User: My target is NifX, from cyanobacteria: MKVAFATTDFIHIDGHFGSAKQMALYEINDTGYQALEPMTFGGNLEQDASKQDKLEKLHAKVEALLDCTIVYVLEIGGPAAGRLINKKVTPMKSTSEEQTIAEVLDKLVQTLKGNPPPWLRKALQKSSESDLEAALEEV

The starting minibinder is: NSPEEREERLLARAVMSKLDDLASDIEDSPRLRRLHREYREAVRKNEVTLARVFEFLFEVMRYIEKKQDRLFNQ

Modelled complex:
């Protein structure tokens, strides 16, 4: 599964979803995890501006995360969380600014080695179905 | 209704749909099962804000995480 982390230092889950300029990405299975190319937001198209521009960036950020099963953040607003959930991506909050990406990855690997809880099995299944539904709706 | 109000209702229903997916994970909590039914009814009647349904989702997710952590520490 693919998991994203809102982070300022690639160590701690300390980013707020709306303002995060980067996400760490990992591929995770029952044997371990592998870092992927990070996501960056707000390149040379970044503007300090209108609420319209911020909404467009929020939508683009949600779209960039659609192949993720889970997105870990320190904080997220209800509208952003609802959009992720509507696209079958599960938002999770870190317990504090001090929680590390490695701690969460280790727990996820151990969970996948065992018997994943029902919520995680459904999240994995719905993420795959969402990809299929998007392909079919193009017709 | 404004487009923003319609969108918030759609998002509240999306969050409630996720809470329905978590029903199996909270079967062992009579309190969370009762709250889940109450939130489902409130969302159906448009008597609860997106913010409140979202707060409940994270309460449920924290419950599930703590239960998972206890299993790891056995």
């Amino acid at each position: 599964m693919k998991v994203a982390f809102a982070t300022t230092d690639f160590i701690h889950i300390d980013g707020h979803f709306g303002s995060a300029k980067q996400m760490a990405l990992y591929e995770i299975n029952d044997t371990g995890y592998q870092a992927l190319e990070p996501m960056t937001f707000g390149g040379n198209l970044e503007q300090d501006a209108s609420k319209q521009d911020k909404l467009e960036k929020l939508h683009a950020k949600v779209e960039a995360l659609l192949d993720c099963t889970i997105v870990y953040v320190l904080e997220i607003g209800g509208p952003a969380a609802g959009r992720l959930i509507n696209k079958k991506v599960t938002p999770m909050k870190s317990t504090s600014e001090e929680q590390t990406i490695a701690e969460v990855l280790d727990k996820l690997v151990q969970t996948l080695k065992g018997n994943p809880p029902p919520w995680l099995r459904k999240a994995l299944q719905k993420s795959s179905e969402s990809d299929l539904e998007a392909a079919l709706e193009e017709v | 209704n404004s487009p923003e109000e319609r969108e918030e209702r759609l998002l509240a229903r999306a969050v409630m749909s996720k809470l329905d997916d978590l029903a199996s994970d909270i079967e062992d909590s009579p309190r969370l099962r009762r709250l889940h039914r109450e939130y489902r009814e409130a969302v159906r009647k448009n008597e609860v804000t997106l913010a409140r349904v979202f707060e409940f989702l994270f309460e449920v997710m924290r419950y599930i995480e703590k239960k998972q952590d206890r299993l790891f520490n056995q």

How does it sit on the target?

Model: The structures and binding effects I describe are all computed, not measured in a laboratory. The binder uses its first and third helices. On the first, Glu7 and Asp21 form salt bridges with target Arg83 and Lys126, Lys18 hydrogen-bonds to target Thr90, and Asp25 hydrogen-bonds to the backbone of target Trp119. On the third, Leu50, Phe54, Phe58 and Met61 cover a largely nonpolar target surface including Gly78, Ala81 and Met92, while Asp69 and Phe72 meet target Lys107. This design is the running best unless a mutant beats it.

User: In the binder's first helix, Val15 grazes target Gly82 and Ile85, while Asp25 rests against target Pro118 and Trp119. Would leucine in place of Val15 plus tyrosine in place of Asp25 make a stronger or weaker candidate?

Model: Much weaker, the prediction says. Leu15 contacts target Ile85 and Tyr25 target Pro118, but the binder shifts, losing its hydrogen bonds to target Trp119, Thr90 and Lys122. Those losses probably matter, though either substitution could be responsible.

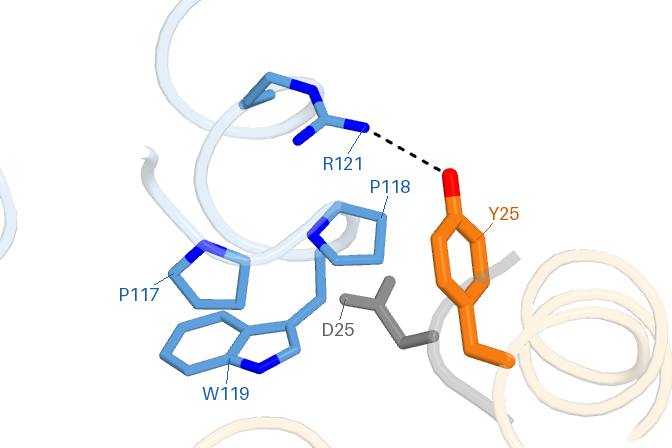
Tyrosine in place of Asp25, with the old side chain gray, the new one orange, and target Pro117, Pro118, Trp119 and Arg121 blue. Dashes in these pictures mark polar contacts in a single prediction; a bond that most other predictions lack is treated as absent in the text.

User: Asp69, in the binder's third helix, forms a salt bridge with target Lys107. Does tyrosine in place of Asp69 make the association less stable?

Model: Yes, it is predicted to be less stable. Tyr69 lies against the lysine, and some contacts elsewhere disappear. A neutral ring seems a poor exchange for a complementary charge.

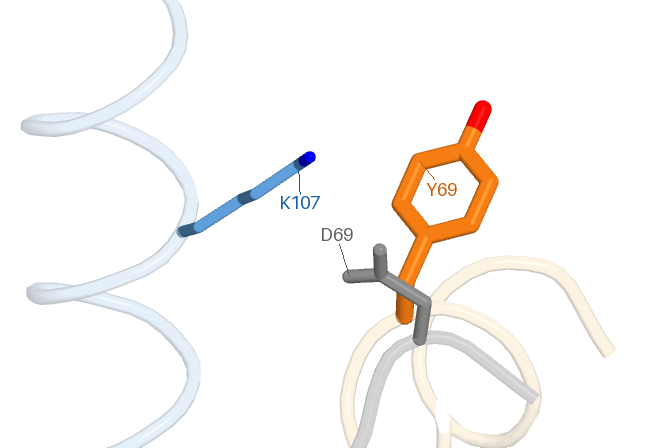
Tyrosine in place of Asp69, beside target Lys107.

User: Is a mutant with lysine in place of Asp69, at that same salt bridge, worse at binding than the running best?

Model: Yes, it is predicted to be worse. Lys69 puts a positive charge near target Lys107, probably turning attraction into repulsion.

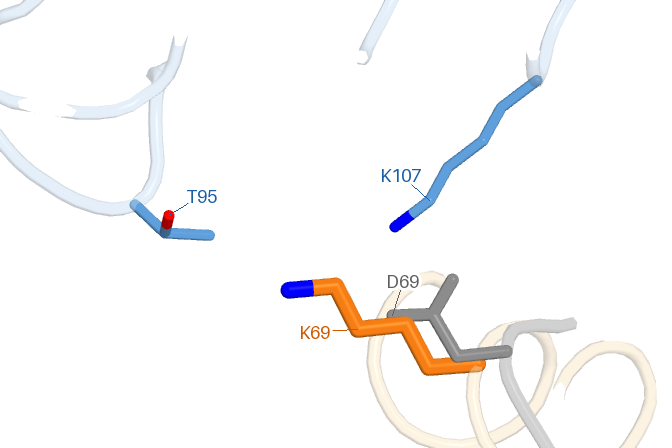
Lysine in place of Asp69, with target Thr95 and Lys107.

User: Would methionine in place of Asp69, again opposite target Lys107, give a stronger or weaker candidate?

Model: Weaker, as modelled. Met69 touches the lysine, but nonpolar contact apparently cannot make up for the salt bridge, even from a flexible side chain.

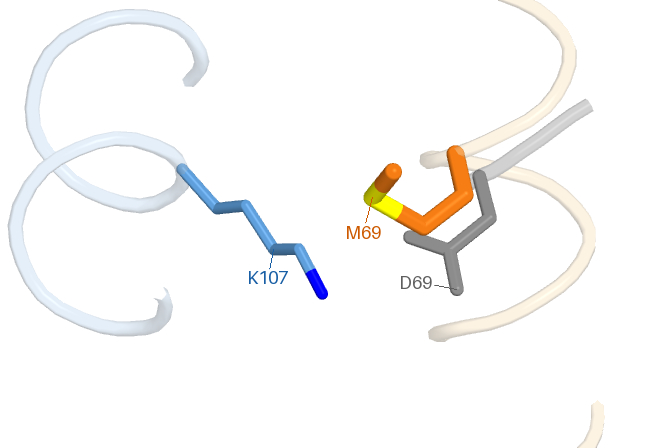
Methionine in place of Asp69, beside target Lys107.

User: Binder Gln68 rests on target Pro117. Does leucine in place of Gln68 destabilize the complex?

Model: Yes, computed stability falls. Leu68 still meets the proline, and binder Glu65 gains a hydrogen bond to target Tyr72, while binder Phe72 leaves target Lys107. These mixed changes offer no clear explanation.

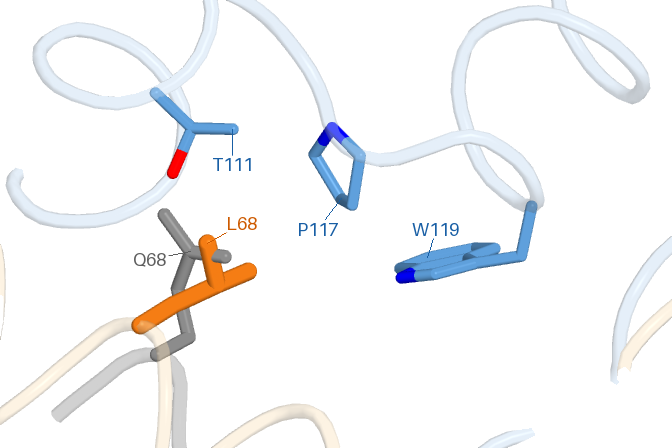
Leucine in place of Gln68, with target Thr111, Pro117 and Trp119.

User: Binder Arg62 sits near the like charge of target Lys93, and binder Phe72 lies against target Lys107 and Gln110. Is methionine in place of Arg62 plus tryptophan in place of Phe72 worse than the running best?

Model: Yes, predicted binding is worse. Met62 makes no lasting contact with the target, and Trp72 keeps only target Gln110. Any relief from charge repulsion may be outweighed by a poorer fit of the larger ring, but the two effects cannot be separated here.

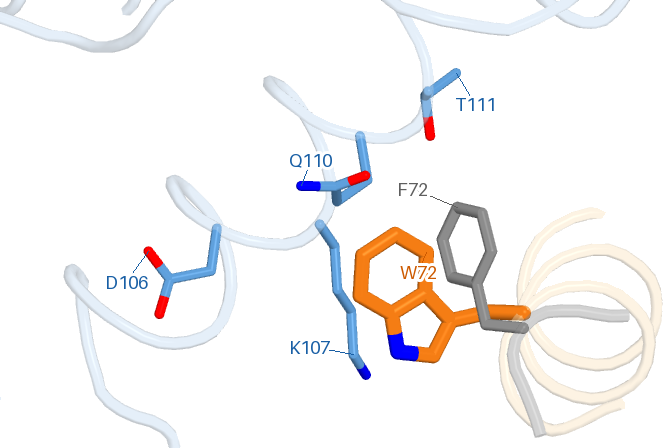
Tryptophan in place of Phe72, with target Asp106, Lys107, Gln110 and Thr111.

User: Back at the contact with target Pro117, would arginine in place of Gln68 strengthen or weaken binding?

Model: It is expected to weaken it. Arg68 gives up the proline and sits near target Lys107, where the two positive charges probably repel, much as with lysine at binder position 69.

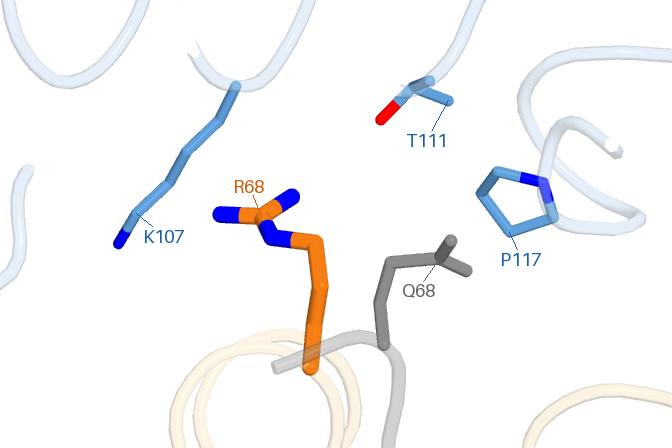
Arginine in place of Gln68, with target Lys107, Thr111 and Pro117.

User: Binder Leu11 touches target Pro79, Gly82 and Arg83, and binder Phe54 covers target Ile76, Gly77, Gly78 and Ala81. Does phenylalanine in place of Leu11 plus tryptophan in place of Phe54 make the association less stable?

Model: Yes, the modelled association is less stable. Phe11 keeps the same partners and Trp54 reaches target Pro91, but binder Phe58 loses target Ile76, Pro91 and Met92. The added bulk may crowd Phe58 off that surface, though neither substitution is assessed alone.

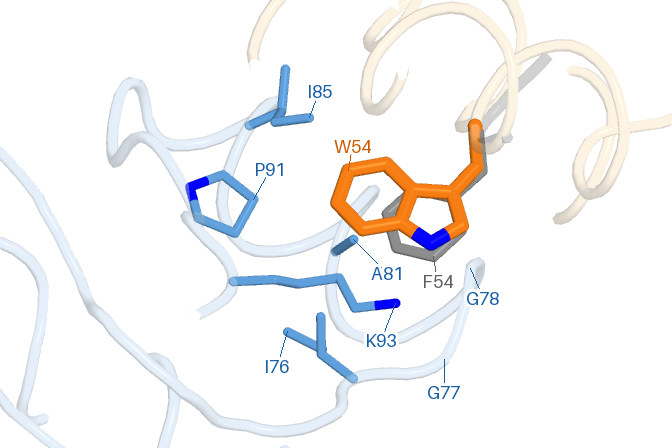
Tryptophan in place of Phe54, with target residues including Ile76, Gly78, Ala81 and Pro91.

User: Take Leu11 again, by target Gly82, and Phe72, against target Lys107 and Gln110. Is phenylalanine in place of Leu11 plus tyrosine in place of Phe72 worse than the running best?

Model: Yes, far worse in the prediction. Phe11 retains the leucine's contacts, while Tyr72 loses target Lys107. Larger side chains may fit poorly at these sites, but so small a change in contacts does not explain so large a drop.

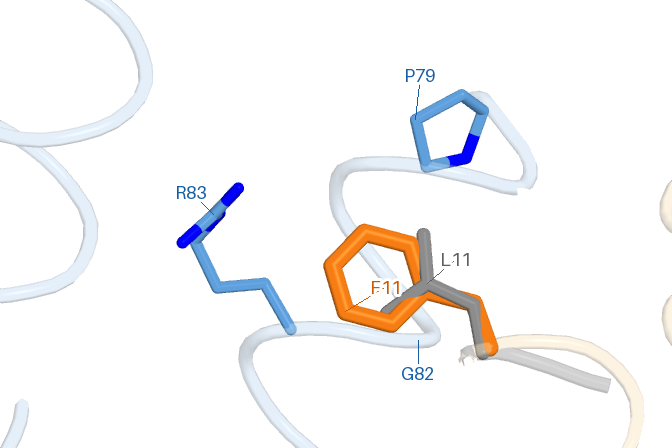
Phenylalanine in place of Leu11, with target Pro79, Gly82 and Arg83.

User: Binder Glu7 pairs with target Arg83, while binder Arg62 lies near target Lys93. Would lysine in place of Glu7 plus methionine in place of Arg62 make a stronger or weaker candidate?

Model: Much weaker, as computed. The binder cannot be placed reliably, so its new contacts are unknown. Reversing the charge opposite target Arg83 is a plausible cause, although the methionine may contribute.

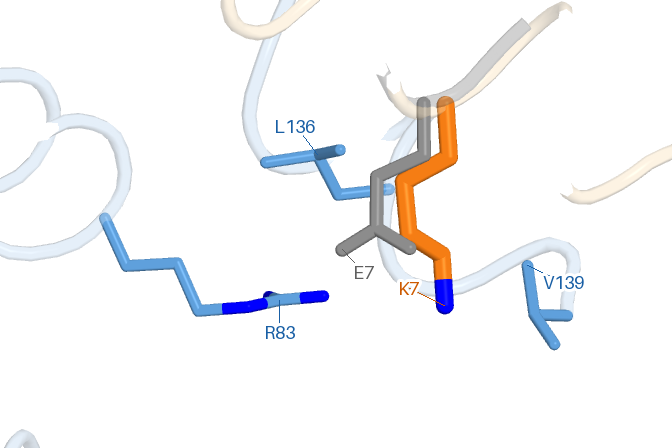
Lysine in place of Glu7, with target Arg83, Leu136 and Val139.

User: Binder Lys18 lies along target Ile85 and Thr90 and hydrogen-bonds to the threonine. Does threonine in place of Lys18 destabilize the complex?

Model: Yes, predicted stability drops sharply, and no trustworthy arrangement of the complex emerges. Lysine offers a long nonpolar stem with a hydrogen-bonding tip, and threonine is probably too short to do both jobs.

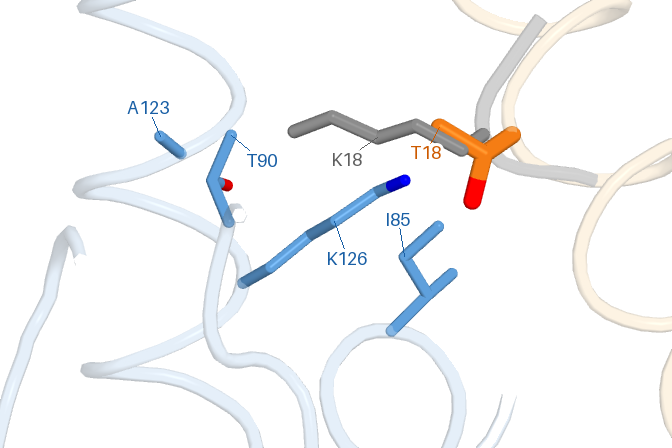
Threonine in place of Lys18, with target Ile85, Thr90, Ala123 and Lys126.

User: Binder Asp25 touches target Pro118 and Trp119 and hydrogen-bonds to the latter's backbone. Is leucine in place of Asp25 worse than the running best?

Model: Yes, it is predicted to be far worse, and the binder's position becomes uncertain. A leucine side chain cannot accept a hydrogen bond from a backbone amide. The earlier mutant carrying tyrosine here also loses that bond, which suggests that the aspartate anchors the helix.

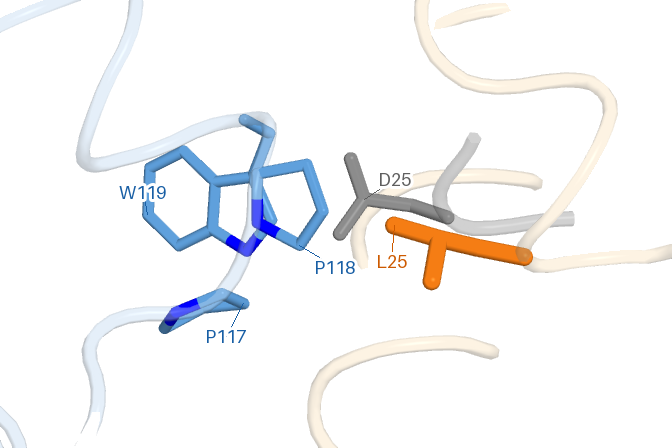
Leucine in place of Asp25, with target Pro117, Pro118 and Trp119.

User: At the salt bridge with target Lys107, would glutamine in place of Asp69 give stronger or weaker binding?

Model: Weaker, by the prediction. Gln69 only brushes the lysine. Aromatic, positive, nonpolar and neutral polar replacements all fall short, so the negative charge is probably what counts.

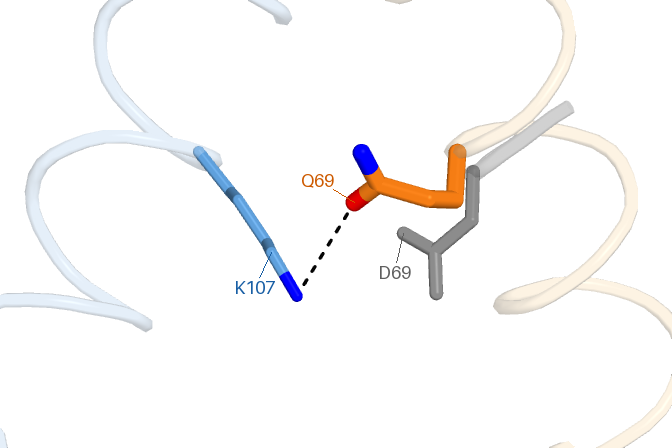
Glutamine in place of Asp69, beside target Lys107.

User: Binder Glu65 leans on target Met92. Does asparagine in place of Glu65 make the association less stable?

Model: Yes, modelled stability decreases. Asn65 just skims target Met92 and Trp119, although binder Gln68 gains a hydrogen bond to target Thr111. The shorter side chain probably lacks the reach to sit firmly against the methionine.

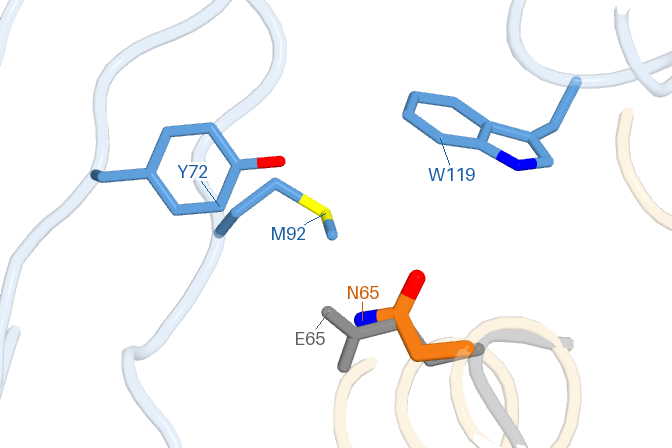
Asparagine in place of Glu65, with target Tyr72, Met92 and Trp119.

User: Binder Ala51 has no consistent partner on the target, while Phe72 meets target Lys107 and Gln110. Is asparagine in place of Ala51 plus leucine in place of Phe72 worse than the running best?

Model: No, it is predicted to be far better, and becomes the running best with both substitutions carried forward. Asn51 grazes target Gly78 and Pro79, and Leu72 keeps both of the phenylalanine's partners. Binder Gln68 gains a hydrogen bond to target Thr111, while binder Phe54 and Phe58 shed some contacts. Leucine may fit this site more easily than an aromatic ring, consistent with the tryptophan and tyrosine mutants, but the gain belongs to the pair.

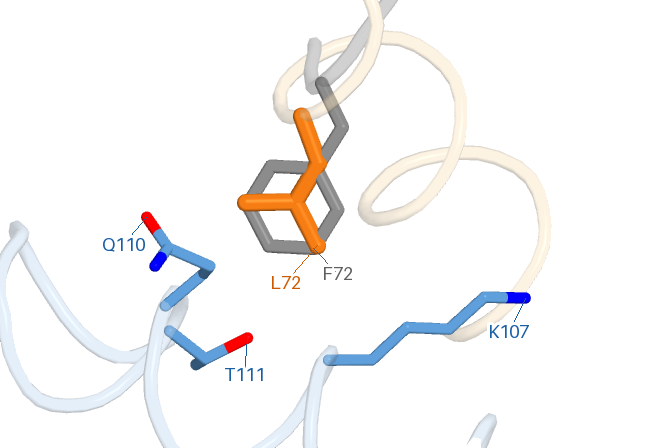
Leucine in place of Phe72, with target Lys107, Gln110 and Thr111.

User: Binder Ser24 rests on target Pro118. Would glutamate in place of Ser24 make a stronger or weaker candidate?

Model: Stronger, as computed, so it joins the running best. Glu24 keeps the proline contact and adds a salt bridge with target Lys122. Its length and negative charge probably let it engage a lysine that serine leaves unpaired.

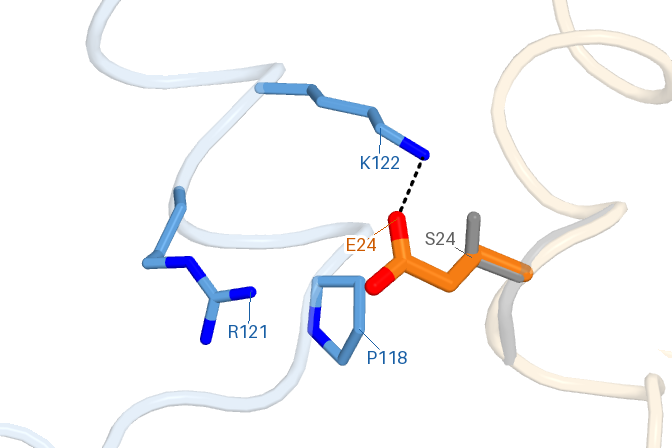
Glutamate in place of Ser24, with target Pro118, Arg121 and Lys122.

User: Binder Phe54 now covers target Ile76, Gly78 and Ala81. Does valine in place of Phe54 destabilize the complex?

Model: No, the predicted association becomes more stable, and the valine is kept. Val54 touches target Gly78 and Ala81. Binder Val15 and Leu57 now press against target Ile85, and binder Leu11 trades target Pro79 for Asn86. Glycine and alanine offer a shallow surface, so a smaller side chain may let both helices settle closer. That also fits the poorer result for the mutant carrying tryptophan here.

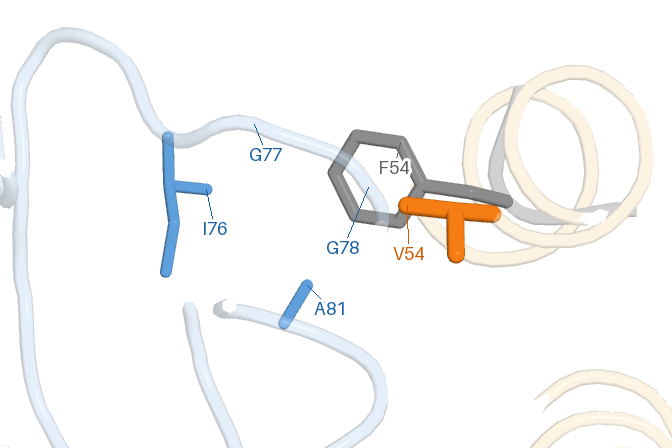
Valine in place of Phe54, with target Ile76, Gly77, Gly78 and Ala81.

User: In this running best, Phe58 contacts target Ile76, Ala81, Pro91 and Lys93, and binder Ile64 touches target Trp119. Is a mutant with tyrosine in place of Phe58 and arginine in place of Ile64 worse at binding?

Model: Yes, far worse as modelled. Neither new side chain stays in touch with the target, and the binder shifts, losing its hydrogen bond and salt bridge to target Lys122. A hydroxyl and a charge are both costly to bury against nonpolar surface, so either could be the cause.

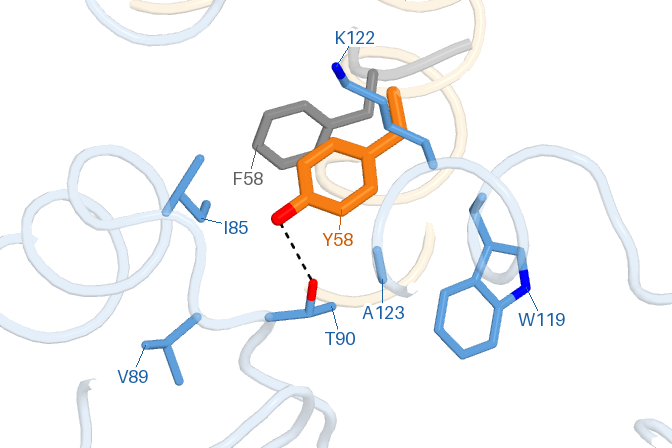
Tyrosine in place of Phe58, with the old binder laid onto the new pose, and target residues including Ile85, Thr90, Trp119 and Lys122.

User: Which design is best overall?

Model: The one with asparagine in place of Ala51, leucine in place of Phe72, glutamate in place of Ser24 and valine in place of Phe54. It is predicted to bind far better than the start, and its interface is modelled with confidence.

Its sequence is: NSPEEREERLLARAVMSKLDDLAEDIEDSPRLRRLHREYREAVRKNEVTLNRVVEFLFEVMRYIEKKQDRLLNQ

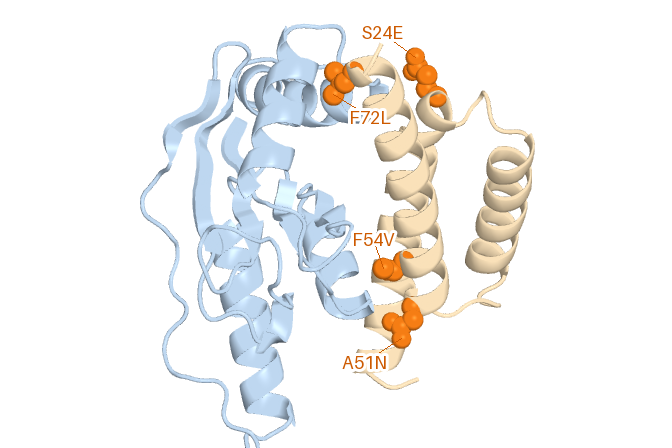
The whole final complex, with the target pale blue, the binder pale orange, and side chains that differ from the start as orange spheres.

User: What does this target want from a binder?

Model: The predictions favor acidic side chains facing the target's positive ones: binder Glu7, Asp21, Glu24 and Asp69 opposite target Arg83, Lys126, Lys122 and Lys107, respectively. Single substitutions support this most directly at positions 24 and 69. They also strongly favor keeping binder Lys18, which reaches target Thr90, and binder Asp25, which bonds to the backbone of target Trp119.

For nonpolar contact, they favor modest size: valine at binder position 54, over target Gly78 and Ala81, and leucine at position 72, the latter assessed only together with Asn51. Binder Leu11, Phe58 and Ile64 appear worth keeping, though that evidence also comes from paired substitutions. Binder Glu65 seems to need its length to reach target Met92, and Gln68 supplies a neutral hydrogen-bonding partner for target Thr111.

The predictions disfavor positive charges near target Lys107, shorter side chains at binder positions 18 and 65, and nonpolar replacement of Asp25. With less certainty, they also argue against bulky rings at positions 11, 54 and 72, and polar or charged groups at positions 58 and 64.